Q: The target is a DinB-like domain-containing protein from Bacteroidota.

Target sequence: MSLVGAAKNEILVVVNQALLDFNHINSESWNEKPNPNQWSRKELLGHLIDSASNNLRRLIVGQYEQGTKIVYHQDEWVSYQNYQEMDIDDLKMLWKLMNEQIARVIGRIPQSKLDNTCDTGKAGVEIHNLVYFIEDYIVHLNYHLKQINDPNFNTHK

Starting minibinder sequence: SSRRRDYLLEVLEELAPRIAADYARIAYDRAAGDAANLEATEEDVAQLEFLARVKLRALERYLASGGGSGRRRRRRSYDDWDDDDWDDR

Folding the sequences together gives this model.
């Protein structure tokens, strides 16, 4: 199985399972903020949408440019998107479709382009290739889904 | 020591017994001649091995960048998921 084929499959499997797991979270739990400085489950899911959006940009631009700086500031993105006020069913659908699209794009990247790069440095230069972005996307996705589905999500004191 | 390191280790430890169980099931399915179940189990282990290699490479990159070493003079720019929410709240 190719790296891009396996990565596409992993993202799609994870998304499908997560949507089933989300059915066990009631609306109050989606909206609850552990404290004013921490994201709710909605805001965390929104952060995963922003990750999909920005990494899709890296994966597309990286196929026709080298070393392009593509960074984003997660706190500003979540704040300006206002995910907290979205209908949860709309938020889940947006997250699902964004992940399906990034998975489709990943699965089509030619082997010859996987060594192409973007710069992700917020304070300087940090060069990574498309393989890094694909793998880091999967790790980050899985990490925050585990956090969202943790019944002890709001135990931070 | 870091939340990312601990997460990656925990997931790798979780995957190992599942991979081993799939290999044992493959051996059983071959002996029994169950071609359909053999193919499904081979696909499952390939996916688990891919995920394990992805997590292992992520851990190796994190450690090589000095994330677990505690070196205070090394500066590294992380991408957007490496911020304070990831490592140390």
């Amino acid at each position: 199985m190719s790296l891009v084929g396996a990565a596409k499959n992993e993202i799609l499997v994870v998304v499908n399972q997560a949507l089933l797991d989300f059915n066990h979270i009631n609306s109050e739990s989606w909206n609850e903020k552990p404290n004013p400085n921490q994201w709710s489950r909605k805001e965390l899911l929104g952060h995963l949408i922003d990750s999909a959006s920005n990494n899709l940009r890296r994966l597309i631009v990286g196929q026709y440019e080298q070393g392009t700086k593509i960074v984003y500031h997660q706190d500003e993105w979540v704040s300006y998107q206002n995910y907290q006020e979205m209908d949860i069913d709309d938020l889940k659908m947006l997250w699902k479709l964004m992940n399906e699209q990034i998975a489709r794009v990943i699965g089509r990247i030619p082997q010859s382009k996987l060594d192409n790069t973007c710069d992700t440095g917020k304070a300087g230069v940090e060069i990574h290739n498309l393989v890094y972005f694909i793998e880091d996307y999967i790790v980050h996705l899985n990490y925050h889904l585990k956090q969202i589905n943790d019944p002890n999500f709001n135990t931070h004191k | 020591s870091s939340r990312r390191r601990d997460y990656l280790l925990e997931v790798l430890e979780e995957l190992a017994p599942r991979i081993a169980a799939d290999y044992a099931r493959i051996a059983y399915d071959r002996a029994a001649g169950d071609a359909a179940n053999l193919e499904a189990t081979e696909e499952d282990v390939a996916q688990l091995e891919f995920l394990a290699r992805v997590k292992l490479r992520a851990l190796e990159r994190y450690l090589a960048s000095g994330g677990g070493s505690g070196r205070r003079r090394r500066r590294r720019s992380y991408d957007d998921w490496d911020d304070d929410d990831w490592d140390d709240r």

A: Every structure and binding outcome here is a prediction from modelled complexes, not a measurement.

Q: What does Q47V do in the binder's second helix?

A: It is predicted to be deleterious. Glutamine hydrogen-bonds to the target's N9 and E10, whereas valine has no polar group and rests against target M1. The binder moves, and its Y7 loses hold of target Y143 and K146. Despite new contacts along the second helix, this site seems to prefer a polar side chain.

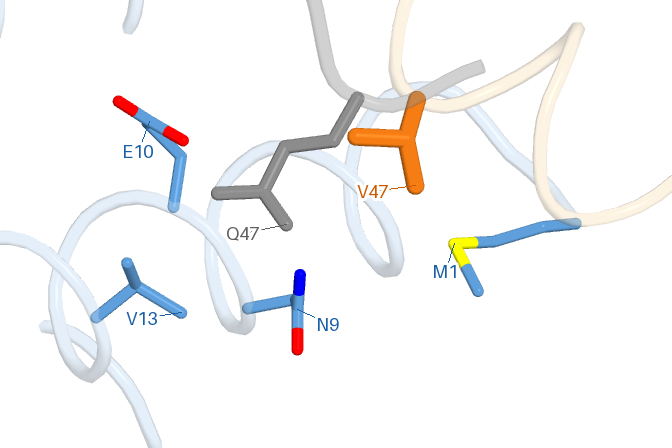
Q47V beside target M1, N9, E10 and V13, with the old side chain gray, the new one orange and target residues blue. The close-ups each come from a single predicted structure, whose polar contacts are dashed; a bond that most other predictions lack is treated as absent in the text.

Q: And R3S, in the first helix?

A: The replacement is neutral in silico. Arginine only grazes target Y143, and serine makes no lasting contact. Binder Y7 again lets go of Y143 and K146, while the second helix gains contacts with target M1 and A6. That loss at Y7 can apparently be tolerated, so it may not explain the Q47V result.

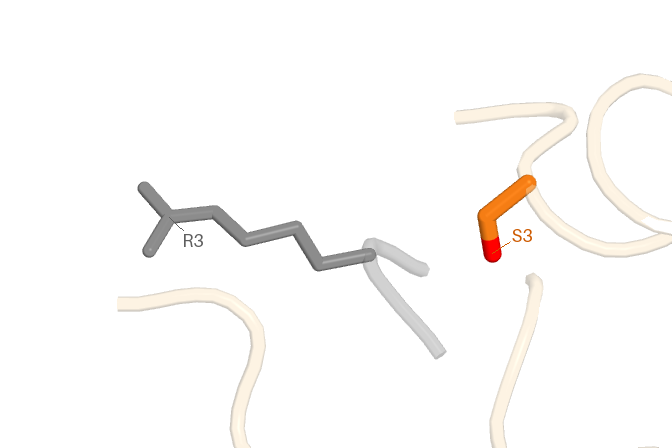
R3S, with the old binder overlaid on the new pose and no target residue near enough to draw.

Q: How does D82L fare in the binder's acidic tail?

A: The modelled interface is about as good as before. Neither aspartate nor leucine settles against the target, so the added hydrophobic surface finds no steady partner.

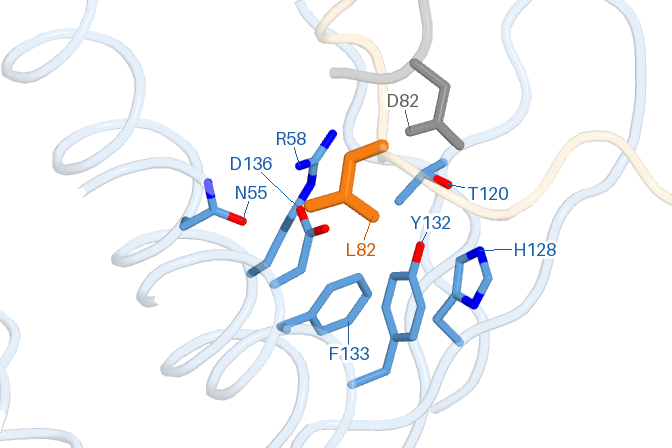
D82L, with the old binder overlaid on the new pose, near target N55, R58, T120, H128, Y132, F133 and D136.

Q: What about D79H, in the same loop?

A: It is predicted to be neutral. Binder D79 lies near target D136, where the two negative charges should repel. Histidine removes that pairing and lightly brushes target Q74 and D75, with no evident benefit.

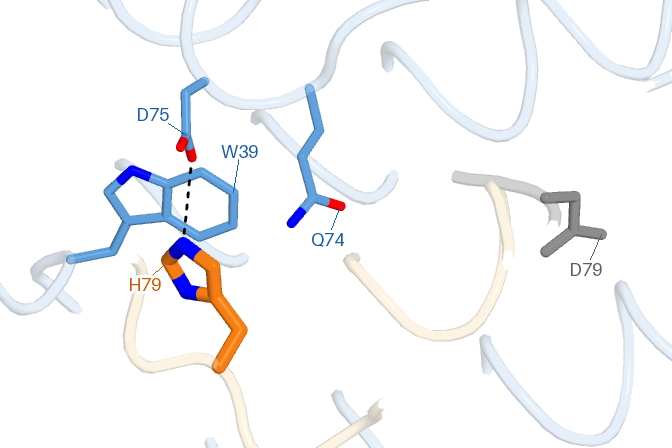
D79H, with the old binder overlaid on the new pose, near target W39, Q74 and D75.

Q: And serine at that position, D79S?

A: This mutant is expected to bind about as well as the parent sequence. Serine also removes the charge and forms no stable contact. Both results suggest that the repulsion costs little, perhaps because a flexible tail can move away.

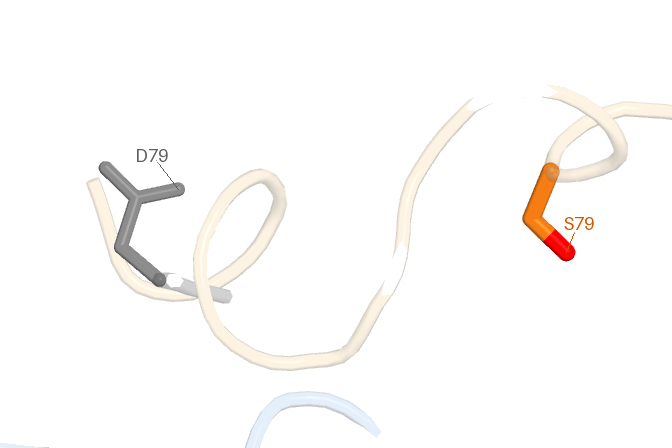
D79S, with the old binder overlaid on the new pose and no target residue within drawing range.

Q: What happens with R61Q, in the second helix?

A: The modelled interface deteriorates sharply. Arginine lies against target Y132 and forms a salt bridge with target E135. With glutamine, the complex cannot be placed reliably, so its contacts are unknown. A shorter, uncharged side chain plausibly cannot both cover the aromatic ring and complement this acidic patch.

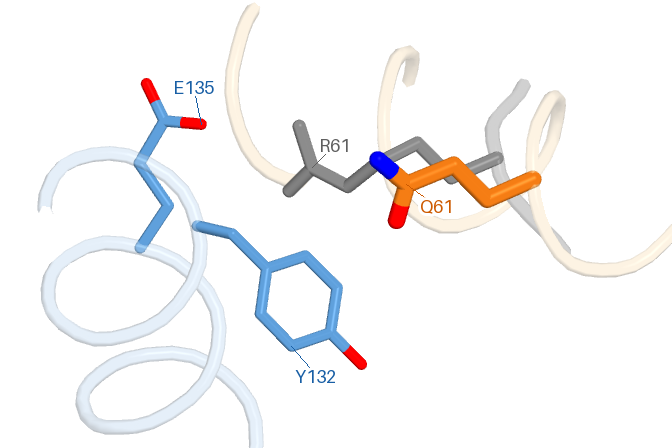
R61Q beside target Y132 and E135.

Q: What is the prediction for F50E, in the same helix?

A: The mutant is expected to be a far weaker binder. Phenylalanine nestles among the target's L3, A6, A7 and I138, all nonpolar. No trustworthy arrangement emerges with glutamate. The likely reason is that it gives up the ring's hydrophobic contact and brings a charge to a surface that cannot compensate for lost water.

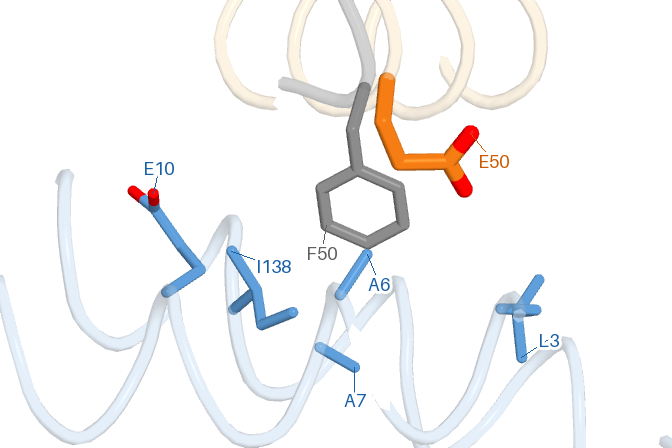
F50E, with the mutant overlaid on the earlier design's pose, beside target L3, A6, A7, E10 and I138.

Q: Back in the tail, how does D83T compare?

A: It performs on a par with the parent sequence in silico. Aspartate only skims target Q74, and threonine has no persistent partner, so little seems to be at stake.

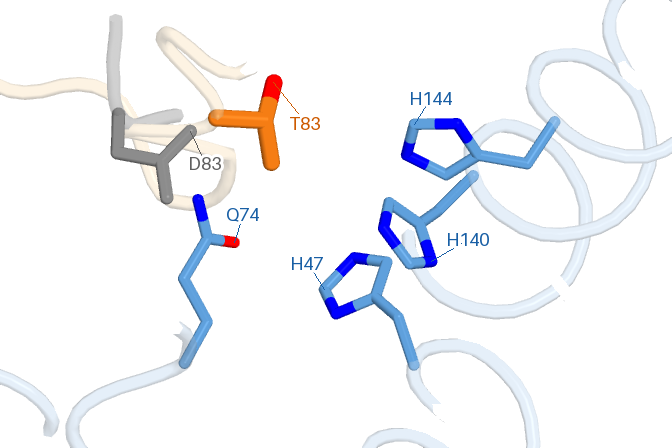
D83T near target H47, Q74, H140 and H144.

Q: And Y78M, also in the loop?

A: The predicted effect is neutral. Tyrosine has only a glancing contact with target K122, and methionine holds on to nothing. As the binder resettles, its Y7 leaves target Y143 and K146, while its second helix adds contacts with target A6, E10 and E135. These changes may offset one another.

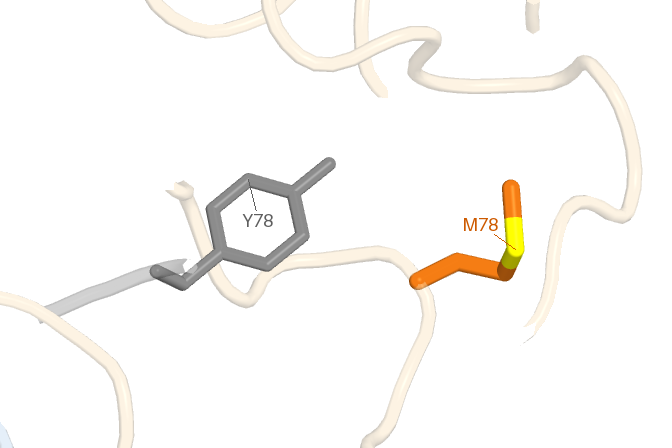
Y78M, with the old binder overlaid on the new pose and no target residue close enough to show.

Q: What does D80G do?

A: The modelled interface neither improves nor deteriorates. This loop aspartate forms a salt bridge with target R58, and both touches and hydrogen-bonds to target Y72. Glycine gives all that up and merely brushes target Q38. The contacts alone do not explain the tolerance, though they may be fleeting in a mobile tail.

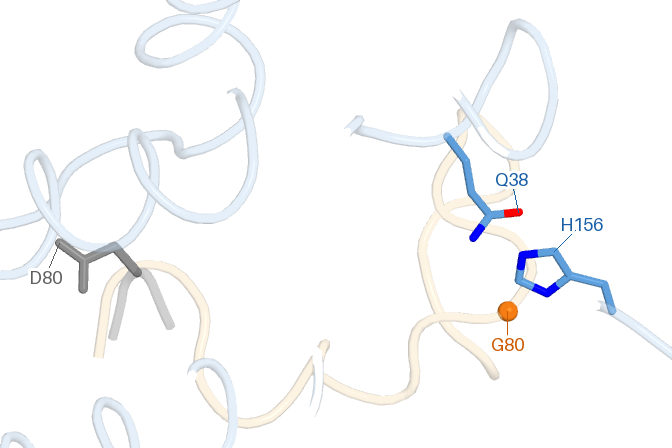
D80G, with the old binder overlaid on the new pose, near target Q38 and H156.

Q: How about A58Y, in the binder's second helix?

A: It underperforms in silico. Both alanine and tyrosine touch target V139, but with the larger ring the binder repositions. Its K55 loses V139 and its R61 loses the salt bridge to target E135, although binder R53 gains one. The bulk probably disturbs a close fit between the helices.

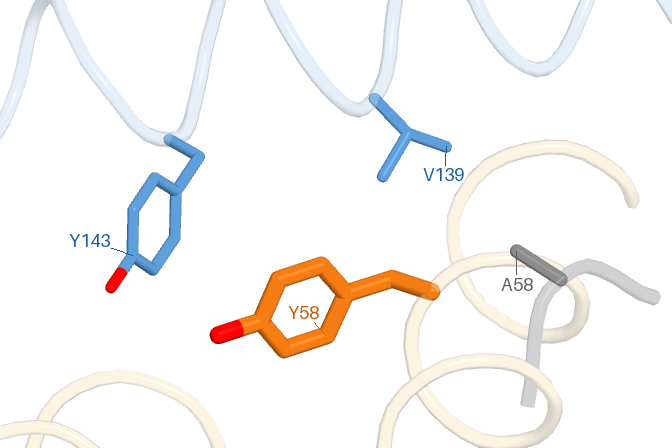
A58Y beside target V139 and Y143.

Q: And D85S, near the end of the tail?

A: No real change in binding is predicted. Neither side chain engages the target consistently, and this negative charge appears dispensable.

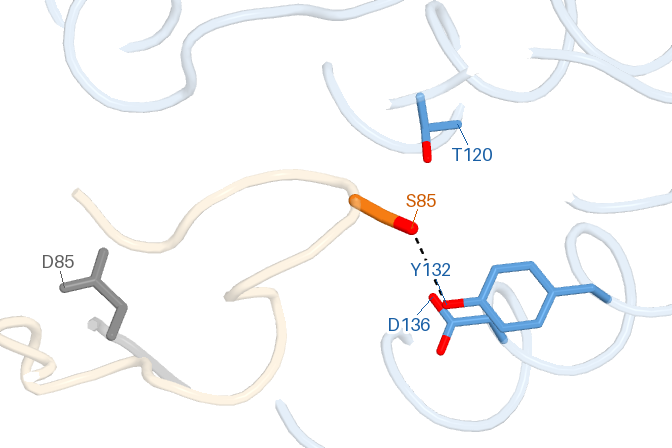
D85S, with the old binder overlaid on the new pose, near target T120, Y132 and D136.

Q: What comes of V54A, in the second helix?

A: It is predicted to be beneficial, and this mutant becomes the parent sequence. Alanine touches target E135 as valine does, but its smaller size may let the helix seat more comfortably. Binder R57 now leans against E135, and binder R61 moves its salt bridge from E135 to target D136. Binder Q47 gains contact with target A6 while losing its hydrogen bond to target E10.

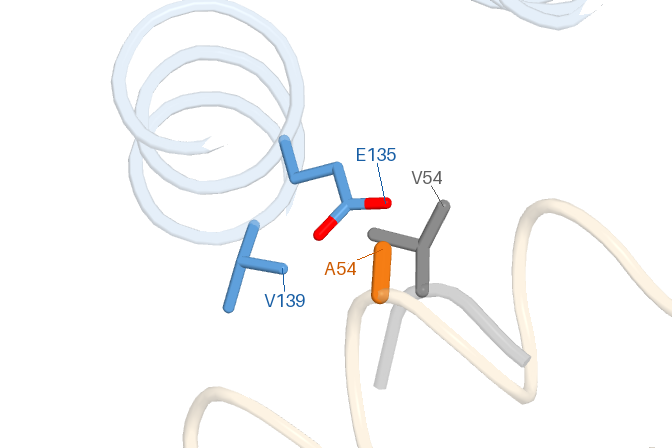
V54A beside target E135 and V139.

Q: With A54 in place, what does K55Y do next door?

A: The modelled interface improves greatly, and the replacement is carried forward with V54A. Lysine lies against target V139; tyrosine keeps that contact and adds a hydrogen bond to target N142. Its ring probably suits the nonpolar valine better, while its hydroxyl reaches a polar partner. Binder Y7 also gains a hydrogen bond to the V139 backbone, and binder A46 meets target M1, although binder R57 no longer rests as closely on E135.

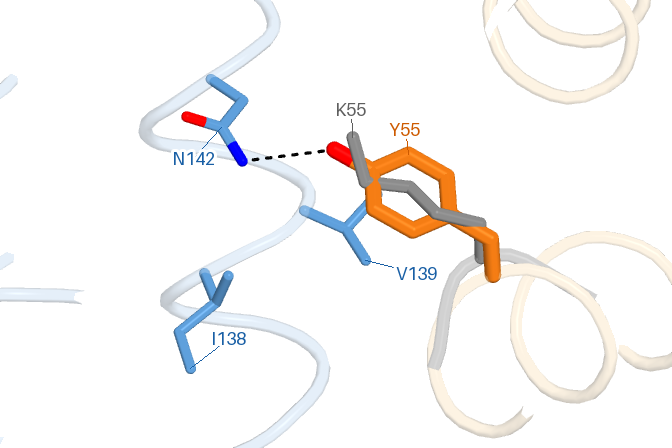
K55Y beside target I138, V139 and N142.

Q: How does Y7F, in the first helix, compare with this parent sequence?

A: It is predicted to be neutral. Phenylalanine loses tyrosine's hydrogen bonds to the backbone of target V139 and Y143, but stays against target N142, Y143 and K146. The ring seems able to do the job without the hydroxyl.

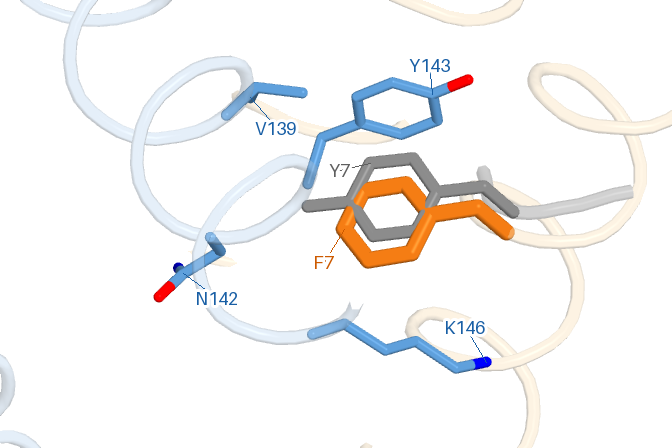
Y7F beside target V139, N142, Y143 and K146.

Q: And its neighbour, L8Y?

A: This mutant is expected to be a weaker binder. Leucine scarcely reaches target V139, whereas tyrosine presses against target Y143. In the altered arrangement, binder R3 and R4 gain contacts, including a salt bridge from R3 to target D150, but binder Y7 loses its backbone hydrogen bonds and its contact with target N142. Since Y7F tolerates losing those bonds, displacement of the helix by the new ring is the likelier cause.

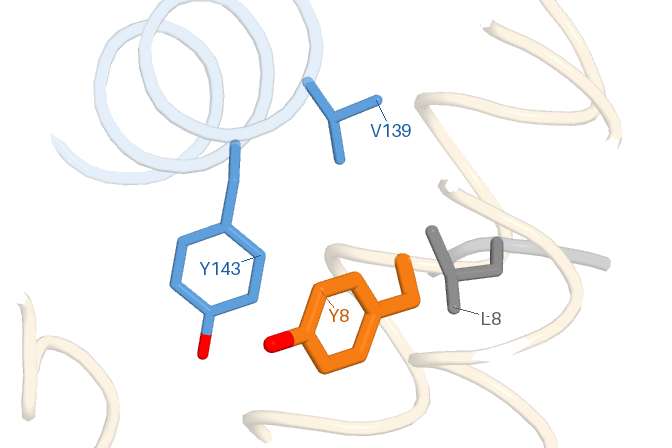
L8Y beside target V139 and Y143.

Q: What about R75S, in the loop's run of arginines?

A: The modelled interface is essentially unchanged. Neither residue has a regular partner on the target, and the binder stays in place.

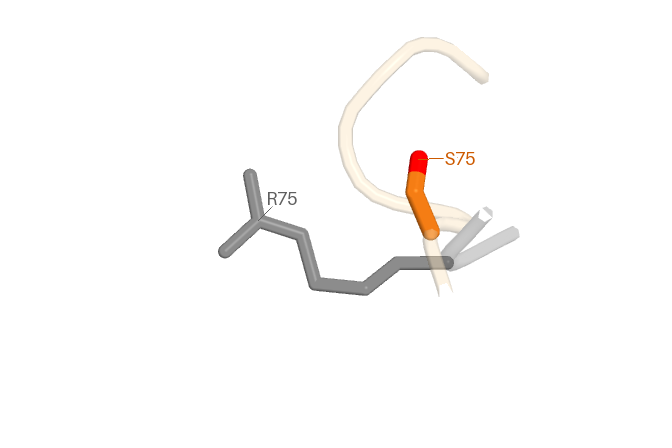
R75S, with no target residue near enough to draw.

Q: And R57H, in the second helix?

A: It matches the parent sequence in silico. Arginine's salt bridge to target E135 becomes a hydrogen bond from histidine. A polar partner for that glutamate appears sufficient here, even without a full positive charge.

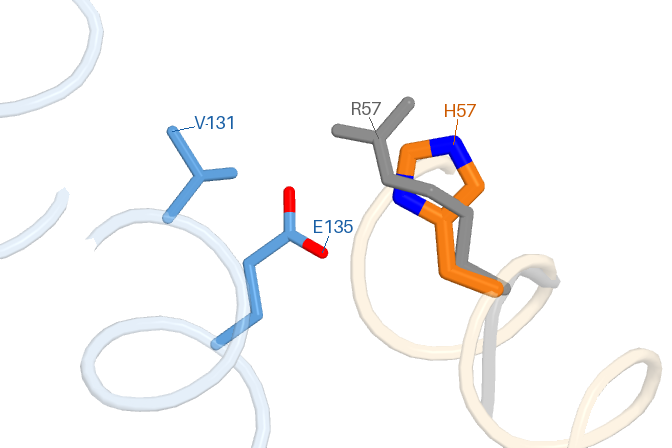
R57H beside target V131 and E135.

Q: Which design comes out best overall?

A: The one carrying V54A and K55Y, which is expected to be a much stronger binder than the starting design and has a confidently modelled interface.

Final sequence: SSRRRDYLLEVLEELAPRIAADYARIAYDRAAGDAANLEATEEDVAQLEFLARAYLRALERYLASGGGSGRRRRRRSYDDWDDDDWDDR

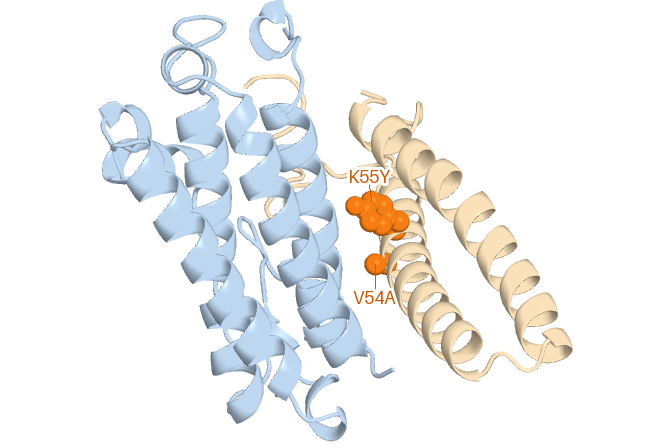
The whole final complex, with the target pale blue, the binder pale orange and the side chains that differ from the start as orange spheres.

Q: What does this target want from a binder?

A: The predictions favor an interface carried mainly by the binder's second helix. They favor a large hydrophobic residue, F50, against target L3, A6, A7 and I138, and a polar Q47 that can hydrogen-bond to target N9. Alanine is preferred at binder positions 54 and 58, facing target E135 and V139. Between them, binder Y55 covers V139 and hydrogen-bonds to target N142.

Arginine is favored at binder position 61, against target Y132, although its salt bridges vary between models. Position 57 accepts arginine or histidine opposite target E135. In the first helix, either tyrosine or phenylalanine serves at position 7, against target N142, Y143 and K146.

Binder E10 pairs with target K146, binder L51 touches target E10, and binder W81 lies against target V139, H140 and Y143, but none of these is tested by replacement. The loop replacements that are tried all make little predicted difference.

The predictions argue most strongly against glutamate at binder position 50 and glutamine at 61. They also disfavor valine at 47 and the bulk of tyrosine at 8 or 58, where it appears to unsettle neighbouring contacts.